# Designing a minibinder against a Lactobacillaceae monooxygenase

The site considered here, on a monooxygenase from Lactobacillaceae, is chemically mixed. Its strands expose aromatic and aliphatic side chains, while the surrounding loops present acidic residues, hydroxyl groups and open backbone. A helical binder must cover the nonpolar surface without burying polar groups that then have no partner.

Target sequence: MLQNLAVTFGSKEILTKLIAAHPDRHLILLGSSTGDAEGLQLLDVSGQPSFFTTHLDYRVKLHQGATDWRGFFSFSYFKFDPDTADVFDAKLNRLAANPLPAGMRALYVLTKTTDSGSYVLLTLWDDGQAFSLWRHSPAFAPLDIYATSANHYHAAGYQRLATKATH

Starting binder, 74 residues: DDYFDEIFEDFYSELSEAIANGANSEDLRRFLRRMLRKLDDLEAENGDDPGDVKYHRIPNFRFQIRQILESLEQ

Here is the predicted structure of the unmutated complex.
Amino acid sequence: MLQNLAVTFGSKEILTKLIAAHPDRHLILLGSSTGDAEGLQLLDVSGQPSFFTTHLDYRVKLHQGATDWRGFFSFSYFKFDPDTADVFDAKLNRLAANPLPAGMRALYVLTKTTDSGSYVLLTLWDDGQAFSLWRHSPAFAPLDIYATSANHYHAAGYQRLATKATH
Amino acid sequence: DDYFDEIFEDFYSELSEAIANGANSEDLRRFLRRMLRKLDDLEAENGDDPGDVKYHRIPNFRFQIRQILESLEQ
Repeated sequence: MLQNLAVTFGSKEILTKLIAAHPDRHLILLGSSTGDAEGLQLLDVSGQPSFFTTHLDYRVKLHQGATDWRGFFSFSYFKFDPDTADVFDAKLNRLAANPLPAGMRALYVLTKTTDSGSYVLLTLWDDGQAFSLWRHSPAFAPLDIYATSANHYHAAGYQRLATKATH
Repeated sequence: DDYFDEIFEDFYSELSEAIANGANSEDLRRFLRRMLRKLDDLEAENGDDPGDVKYHRIPNFRFQIRQILESLEQ
């Protein structure tokens, strides 16, 4: 079971070269679906210690669903105090005790290794429409109360991009 | 549009080069703070624009930079 992952950013040219240079890693190339086509994200999901200079390293607190890293990627970012984090964790564990919502392929709850209050809810979907339907449904209400400026909420969507080295 | 596409292409190219070239943490932090200032200037020049640049592109790029900067300043 995956215990950690790391993130970096870059242009397609630079990240593609990075992928080719590390065939022993499991690197997932993501293009923004809601923002700049030039702003790509690269995930290292190999479970090995990160070599990225960004120092964006995350612990996987919770996982349910697929492990194939396919689909539409939704990143939801939060920054919580410890008490709020405990309540959020309890809600996510309750969610994960049930079948995943329609169209959700996987759910990952991540925290920064350098700041356990910095959370990422990473969800993978059949497509962006499936995510949008869930995000605006009553099923999201228990999480929506955390999507506030007080919690430093930010959201971004990505599509996985094909590379020569992808499986 | 084409004007902002070129601006953000340049921003992401500069960011990508800074990350890839292995700048030490101090140099990378200095670069990231300079990029934040460039974003503030761009936002000020386009502050009344209700378009995608104001509500998506600038906030998204600023968020990415701040994520890295916070990890380096801990």

All structures and outcomes below are computational predictions, and none has been tested by experiment. The binder meets the target mainly through its first and third helices. Each variant carries two edits to the binder and is compared with the reference, the best design up to that point.

## The two helices and the target's strands

The first variant changes Ile19 to Val and Phe63 to Tyr. Ile19, in the first helix, rests on the target's Phe9 and Thr54 and makes a backbone hydrogen bond to its Thr53; Phe63, in the third, lies against the target's Tyr77 and His154. Engineered into the reference, these edits are predicted to loosen binding. Tyr63 keeps its partners, but Val19 only grazes the target, and the salt bridge from the binder's Arg57 to the target's Asp36 is lost. Valine may be too short, although the new hydroxyl at 63 could also carry a cost.

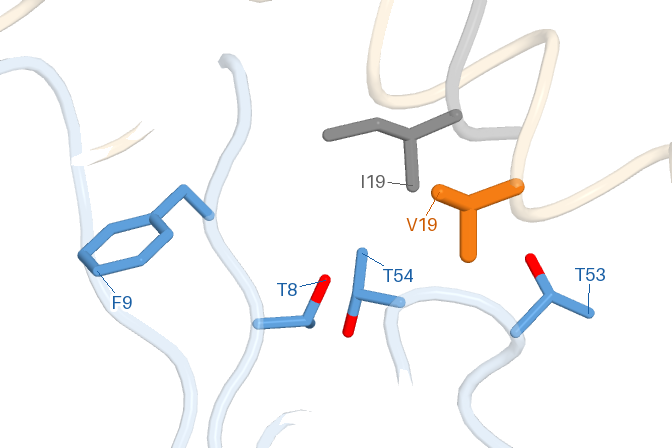
Ile19 to Val near the target's Thr8, Phe9, Thr53 and Thr54, with the old side chain gray, the new one orange and target residues blue. These views use one predicted model apiece and draw its polar contacts as dashes; some don't hold up in repeat predictions, and the text doesn't count them.

The next variant changes Gln64 to Phe and Ile68 to His. Both original residues touch the target's Phe9; Gln64 also hydrogen bonds to its Tyr158, and Ile68 contacts its Thr54. The predicted effect on target engagement is a large reduction. Phe64 reaches the target's Tyr77 and Tyr158, and His68 hydrogen bonds to Thr54, but the binder shifts and its Tyr12 leaves the target's Asp36. The two rings probably find their contacts at the expense of the overall fit.

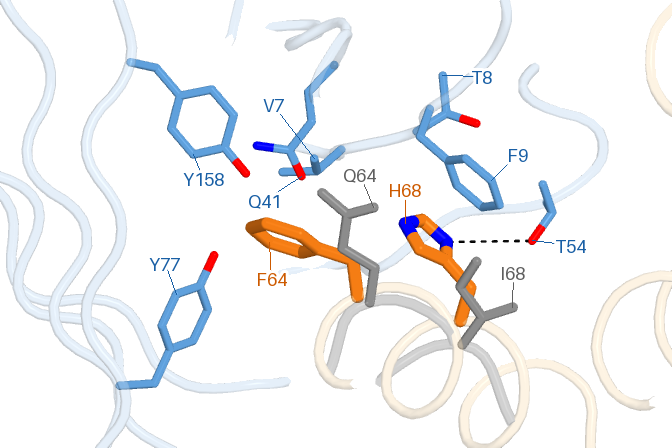
Ile68 to His and Gln64 to Phe, with target residues including Phe9, Thr54, Tyr77 and Tyr158.

Phe63 to Glu is then paired with Gln67 to Ile. Phe63 covers the target's Tyr77 and His154, while Gln67 hydrogen bonds to its Tyr58 and, through the backbone, its Lys112. As modeled, the pair appears to impair binding severely. No reliable placement of the binder emerges, so contacts cannot explain the result, though a carboxylate is plausibly a poor substitute for a ring against aromatic neighbors.

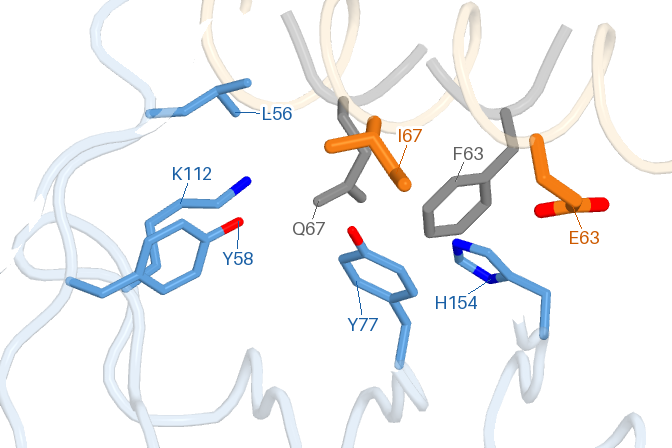
Gln67 to Ile and Phe63 to Glu, with the target's Leu56, Tyr58, Tyr77, Lys112 and His154.

Another variant changes Glu17, which only brushes the target's Ile14, to Leu, and Phe63, the partner of the target's Tyr77 and His154, to Pro. Set against the reference, its predicted binding is judged far worse. The binder again has no dependable position. Proline is the likelier cause, since it removes the ring and interrupts helical hydrogen bonding.

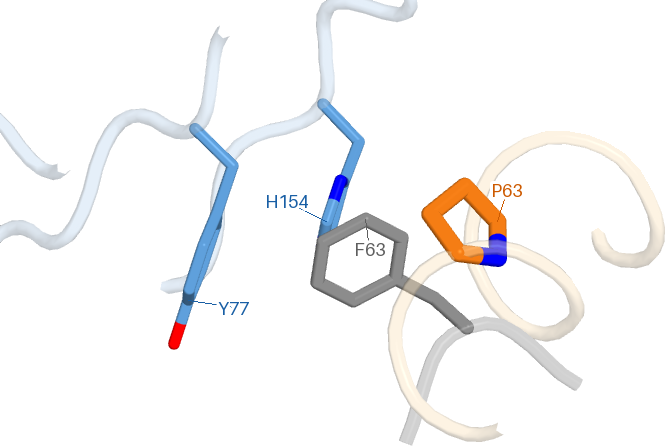
Phe63 to Pro beside the target's Tyr77 and His154.

Ala20 to His is combined with Gln67 to Met. Ala20 touches only the target's Ile14, and Gln67 makes its polar contacts with the target's Tyr58 and Lys112. Given these edits, predicted binding rises, and the variant becomes the reference. His20 keeps Ile14, reaches the target's Thr8 and hydrogen bonds to the backbone of its Phe9. Met67 settles among the target's Phe9, Leu56 and Tyr77, a patch that appears to suit a flexible nonpolar chain. The binder's Ser71 also moves its backbone-directed hydrogen bond from the target's His55 to Thr54. Either edit, or both, may account for the gain.

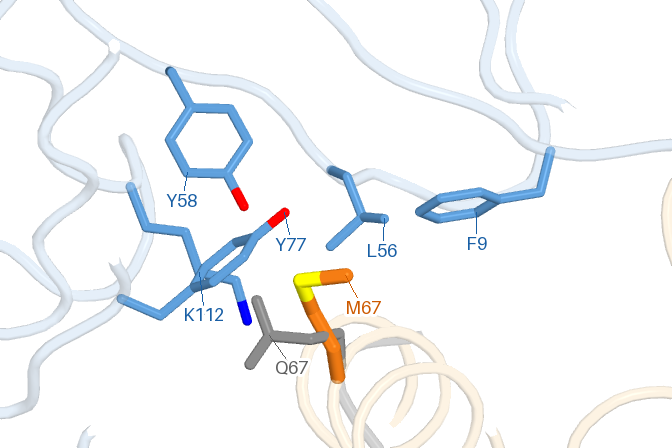
Gln67 to Met among the target's Phe9, Leu56, Tyr58, Tyr77 and Lys112.

## The polar rim and its neighbors

The following variant changes Arg57 to Asn and Leu72 to Glu. Arg57 forms the salt bridge with the target's Asp36, and Leu72 leans on its His55. For this pair, modeled binding worsens sharply. Asn57 only skims the target's Thr34 and Glu38, and Glu72 scarcely reaches its Thr53. Losing both a charge pair and a nonpolar contact probably loosens the two ends of the third helix.

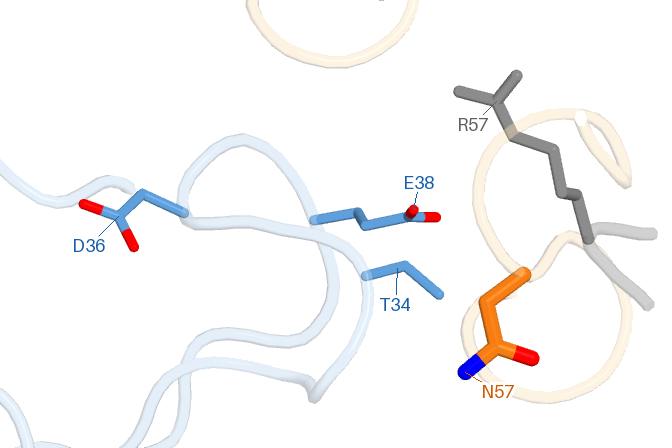
Arg57 to Asn near the target's Thr34, Asp36 and Glu38.

Glu9 to Leu is tested with Gln74 to Ile. Glu9 lies against the target's Glu38, a pairing of like charges, and the terminal Gln74 touches its Thr114. Introduced into the reference, the edits are predicted to loosen binding greatly. Both new residues keep their partners, but the binder's Ile19 and Ser71 lose their hydrogen bonds to the target's Thr53 and Thr54. The contacts do not show why, though nonpolar side chains may be ill suited to these polar edges.

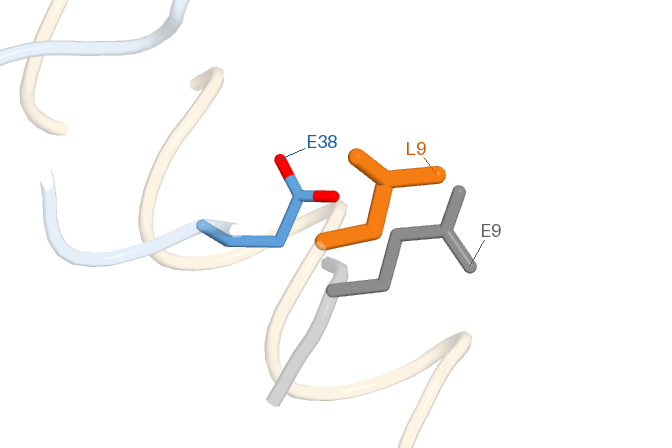
Glu9 to Leu beside the target's Glu38.

Met67 to Asn comes with Ser71 to Met. Met67 fills the patch formed by the target's Phe9, Leu56 and Tyr77; Ser71 hydrogen bonds to the backbone of its Thr54 and touches His55 and Leu56. Computed engagement is greatly reduced, and the binder cannot be placed with confidence. A reasonable inference is that asparagine is too short and polar for the patch, while methionine crowds the serine's space and cannot replace its hydroxyl.

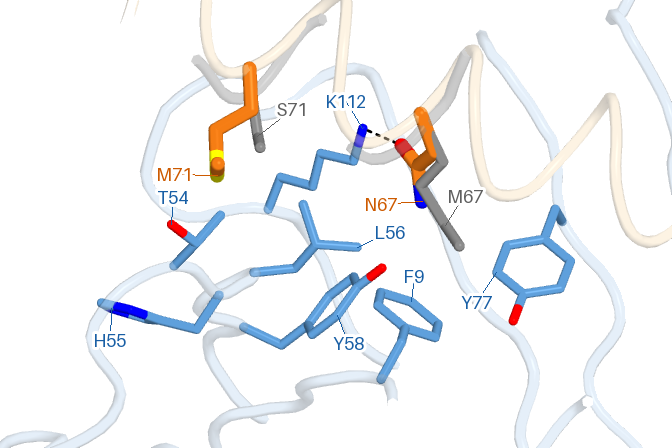
Ser71 to Met and Met67 to Asn, with target residues including Phe9, Thr54, His55, Leu56 and Tyr77.

A further variant changes Ser16 to Asn and Phe63 to Thr. Ser16 sits against the target's Gly10 and Ser11, hydrogen bonding to the backbone of the latter, while Phe63 spans the target's Tyr77 and His154. In the model, this combination appears to impair binding strongly. Thr63 no longer reaches Tyr77. Asn16 still bonds to Ser11, but the binder's Ile19 and His20 lose their hold on the target's Phe9, suggesting that the larger residue displaces the first helix.

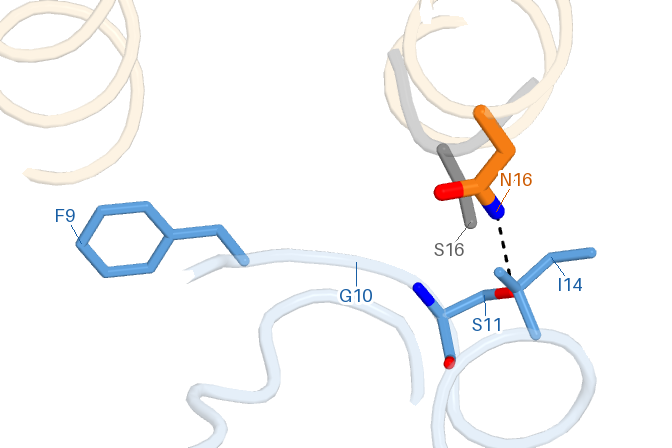
Ser16 to Asn with the target's Phe9, Gly10, Ser11 and Ile14.

Tyr12 to Leu is next joined by Ser16 to Asp. Tyr12 lies across the target's acidic loop at Asp36, Glu38 and Gly39, and Ser16 nestles against its Gly10 and Ser11. The variant's predicted binding is judged far worse than that of the reference. Leu12 makes only glancing contact. Asp16 hydrogen bonds to Ser11, yet the binder's Ile19 again leaves the target's Phe9. As with asparagine, position 16 may lack room, and leucine seems a poor match for the loop.

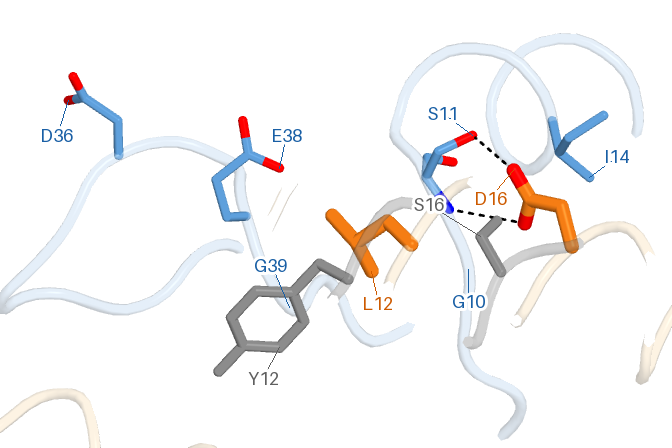
Ser16 to Asp and Tyr12 to Leu, with the target's Gly10, Ser11, Ile14, Asp36, Glu38 and Gly39.

## The third helix over the target's Phe9

Here the edits are Glu9 to Gln and Ile68 to Val. Glu9 adjoins the target's Glu38, and Ile68 rests on its Phe9 and Thr54. With these changes, predicted binding stays level, and the reference is kept. Gln9 still touches Glu38, and Val68 retains both partners. Removing the like charge brings no evident benefit, so the repulsion may be mild, unless the two edits offset each other.

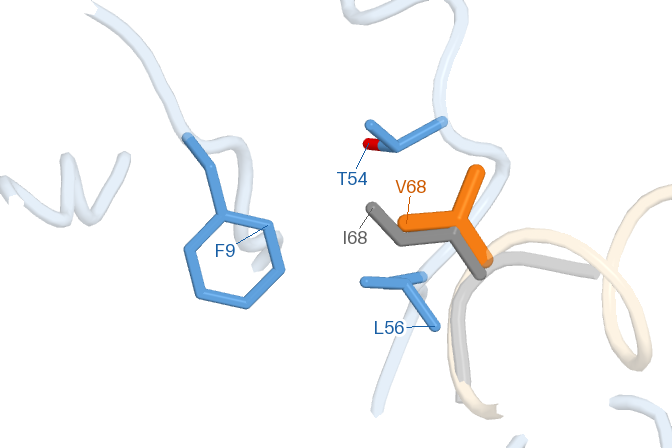
Ile68 to Val with the target's Phe9, Thr54 and Leu56.

Ile68 to Val, at the same contact with the target's Phe9 and Thr54, is also paired with Pro59 to Leu, where the proline only grazes the target's His154. Modeled binding holds, leaving the reference in place. Leu59 makes fuller contact with His154 and Val68 keeps its partners, although the binder's Ile19 slips off Phe9. This second result supports the view that position 68 tolerates a smaller aliphatic residue.

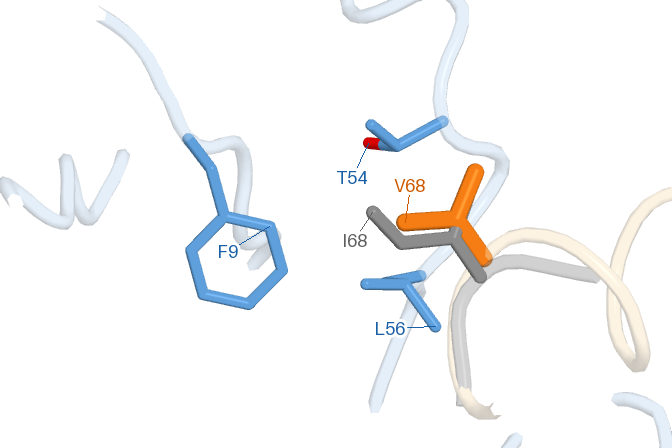
Ile68 to Val, in the variant carrying Leu59, with the target's Phe9, Thr54 and Leu56.

Gln64 to His accompanies Ile68 to Leu. In the reference both residues touch the target's Phe9, and Ile68 also meets its Thr54. Built into that design, the edits are predicted to preserve binding, and neither is carried forward. His64 stays on Phe9, while Leu68 keeps the old contacts and adds the target's Leu56. Aliphatic character appears to matter more than exact shape at 68.

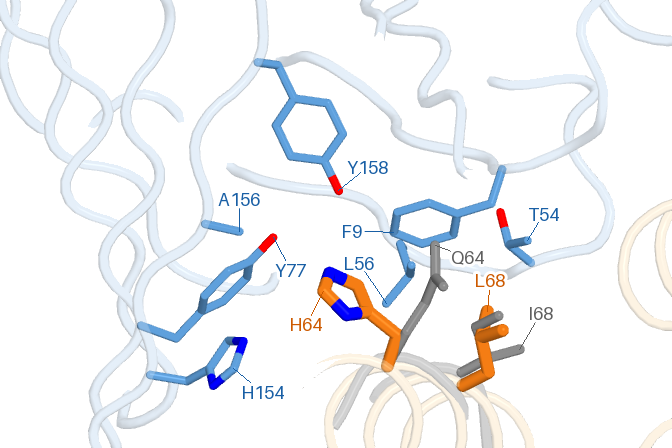
Ile68 to Leu and Gln64 to His, with target residues including Phe9, Thr54, Leu56 and Tyr77.

## The first helix and the target's loops

Tyr12 to His is combined with Gln74 to Ser. Tyr12 covers the target's Asp36, Glu38 and Gly39, and Gln74 touches its Thr114. Predicted engagement is improved, and this variant becomes the reference. His12 keeps the loop contacts and adds a hydrogen bond to Asp36, which the binder's Phe8 now touches as well. Ser74 hydrogen bonds to Thr114. Each edit offers a compact polar group to a polar partner, a plausible source of the gain, though their shares cannot be separated.

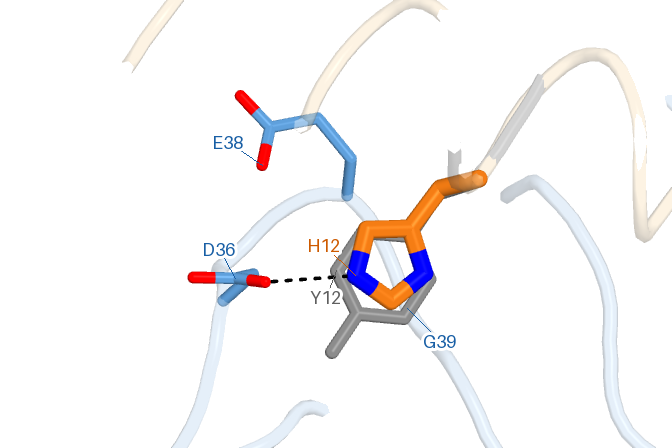
Tyr12 to His against the target's Asp36, Glu38 and Gly39.

Ile19 to Trp is then tested with Phe63 to Tyr. Ile19 contacts the target's Phe9, Thr53 and Thr54, and Phe63 its Tyr77 and His154. As modeled, the edits appear to impair binding heavily. Tyr63 keeps its partners. Trp19 spreads over the target's Thr8, Phe9, Thr54 and His55, but the binder's Ile68 loses Phe9 and Thr54, as though the indole had taken its place. Tyr63 also appears in the Val19 variant, so it may contribute to both predicted losses.

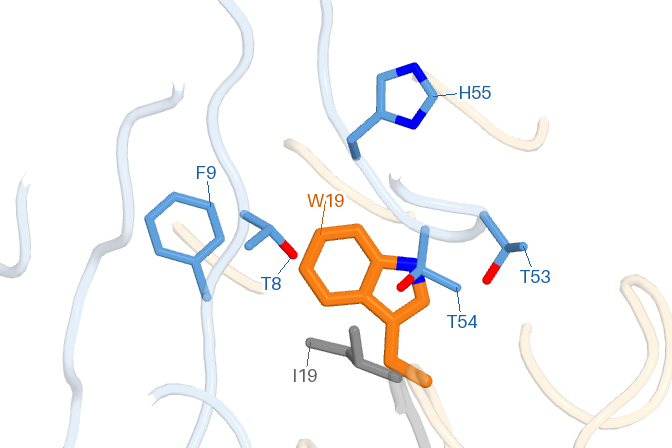
Ile19 to Trp with the target's Thr8, Phe9, Thr53, Thr54 and His55.

Another variant changes His12 to Trp and Asn46 to His. His12 hydrogen bonds to the target's Asp36, whereas Asn46, in a binder loop, has no lasting contact with the target. Predicted binding is judged far worse. His46 likewise stays out of the interface, which points to the tryptophan. It abandons Asp36 and reaches the target's Phe9 and Gly10, and the binder shifts, its Phe8 and Glu9 losing their contacts with the acidic loop.

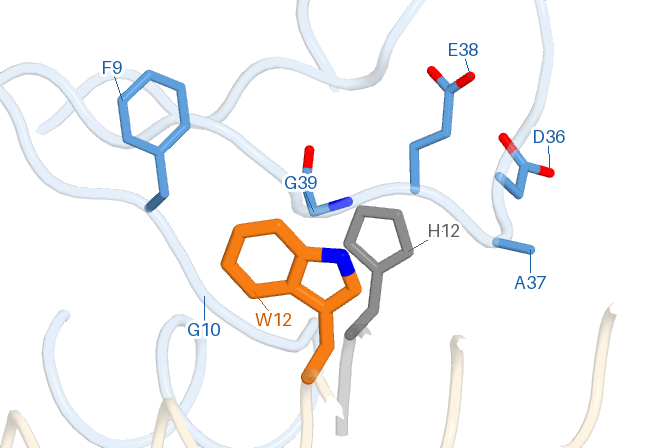
His12 to Trp with the target's Phe9, Gly10 and Asp36 through Gly39.

His12 to Trp is also combined with Phe63 to His, altering the partner of the target's Asp36 and the ring against its Tyr77 and His154. Given these edits, predicted binding drops steeply. His63 keeps both neighbors. Trp12 hydrogen bonds to the backbone of the target's Ala37, but Asp36 is again lost and the binder again shifts. The recurrence suggests that the indole is too bulky to sit where histidine does.

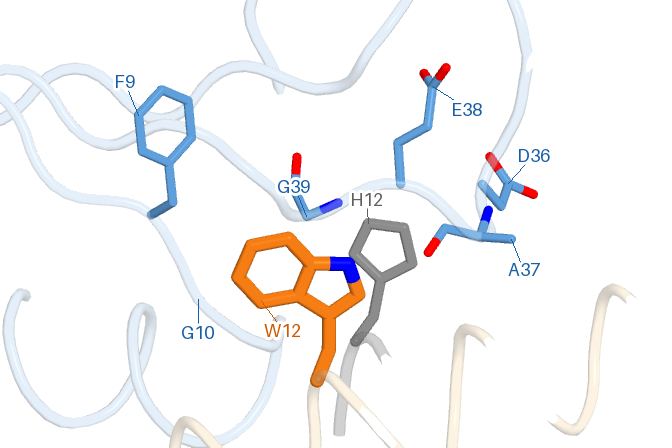
His12 to Trp, in the variant carrying His63, with the target's Phe9, Gly10 and Asp36 through Gly39.

## The complex and the demands of the site

The best design carries Tyr12 to His, Ala20 to His, Gln67 to Met and Gln74 to Ser. It is predicted to bind far better than the starting design, with a confidently modeled interface.

Final sequence: DDYFDEIFEDFHSELSEAIHNGANSEDLRRFLRRMLRKLDDLEAENGDDPGDVKYHRIPNFRFQIRMILESLES

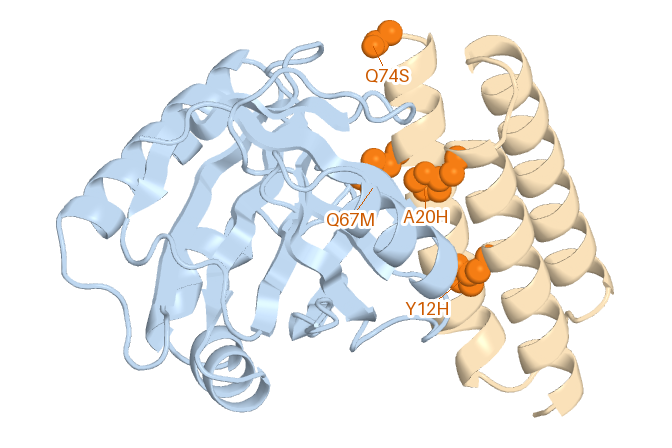
The whole final complex, with the target pale blue, the binder pale orange and the side chains that differ from the start as orange spheres.

Because the edits come in pairs, preferences at single positions remain inferences. The predictions favor a nonpolar center around the target's Phe9, Leu56 and Tyr77, supplied by the binder's Ile19, Phe63, Met67 and an aliphatic residue at 68, where Ile, Val and Leu all serve. Every variant that replaces Phe63 is predicted to bind less well.

Around that center, the predictions favor well-placed polar groups on the binder: His12 and Arg57 for the target's Asp36, His20 for the backbone of its Phe9, and serines at 16, 71 and 74 for its Ser11, Thr54 and Thr114. The binder's Leu72 covers the target's His55, and its Glu70 pairs with the target's Lys79.

They disfavor tryptophan at binder positions 12 and 19, larger residues at 16 and 71, a short polar residue at 67, rings introduced together at 64 and 68, and nonpolar residues together at 9 and 74. Additional contacts appear to help only when both helices stay seated.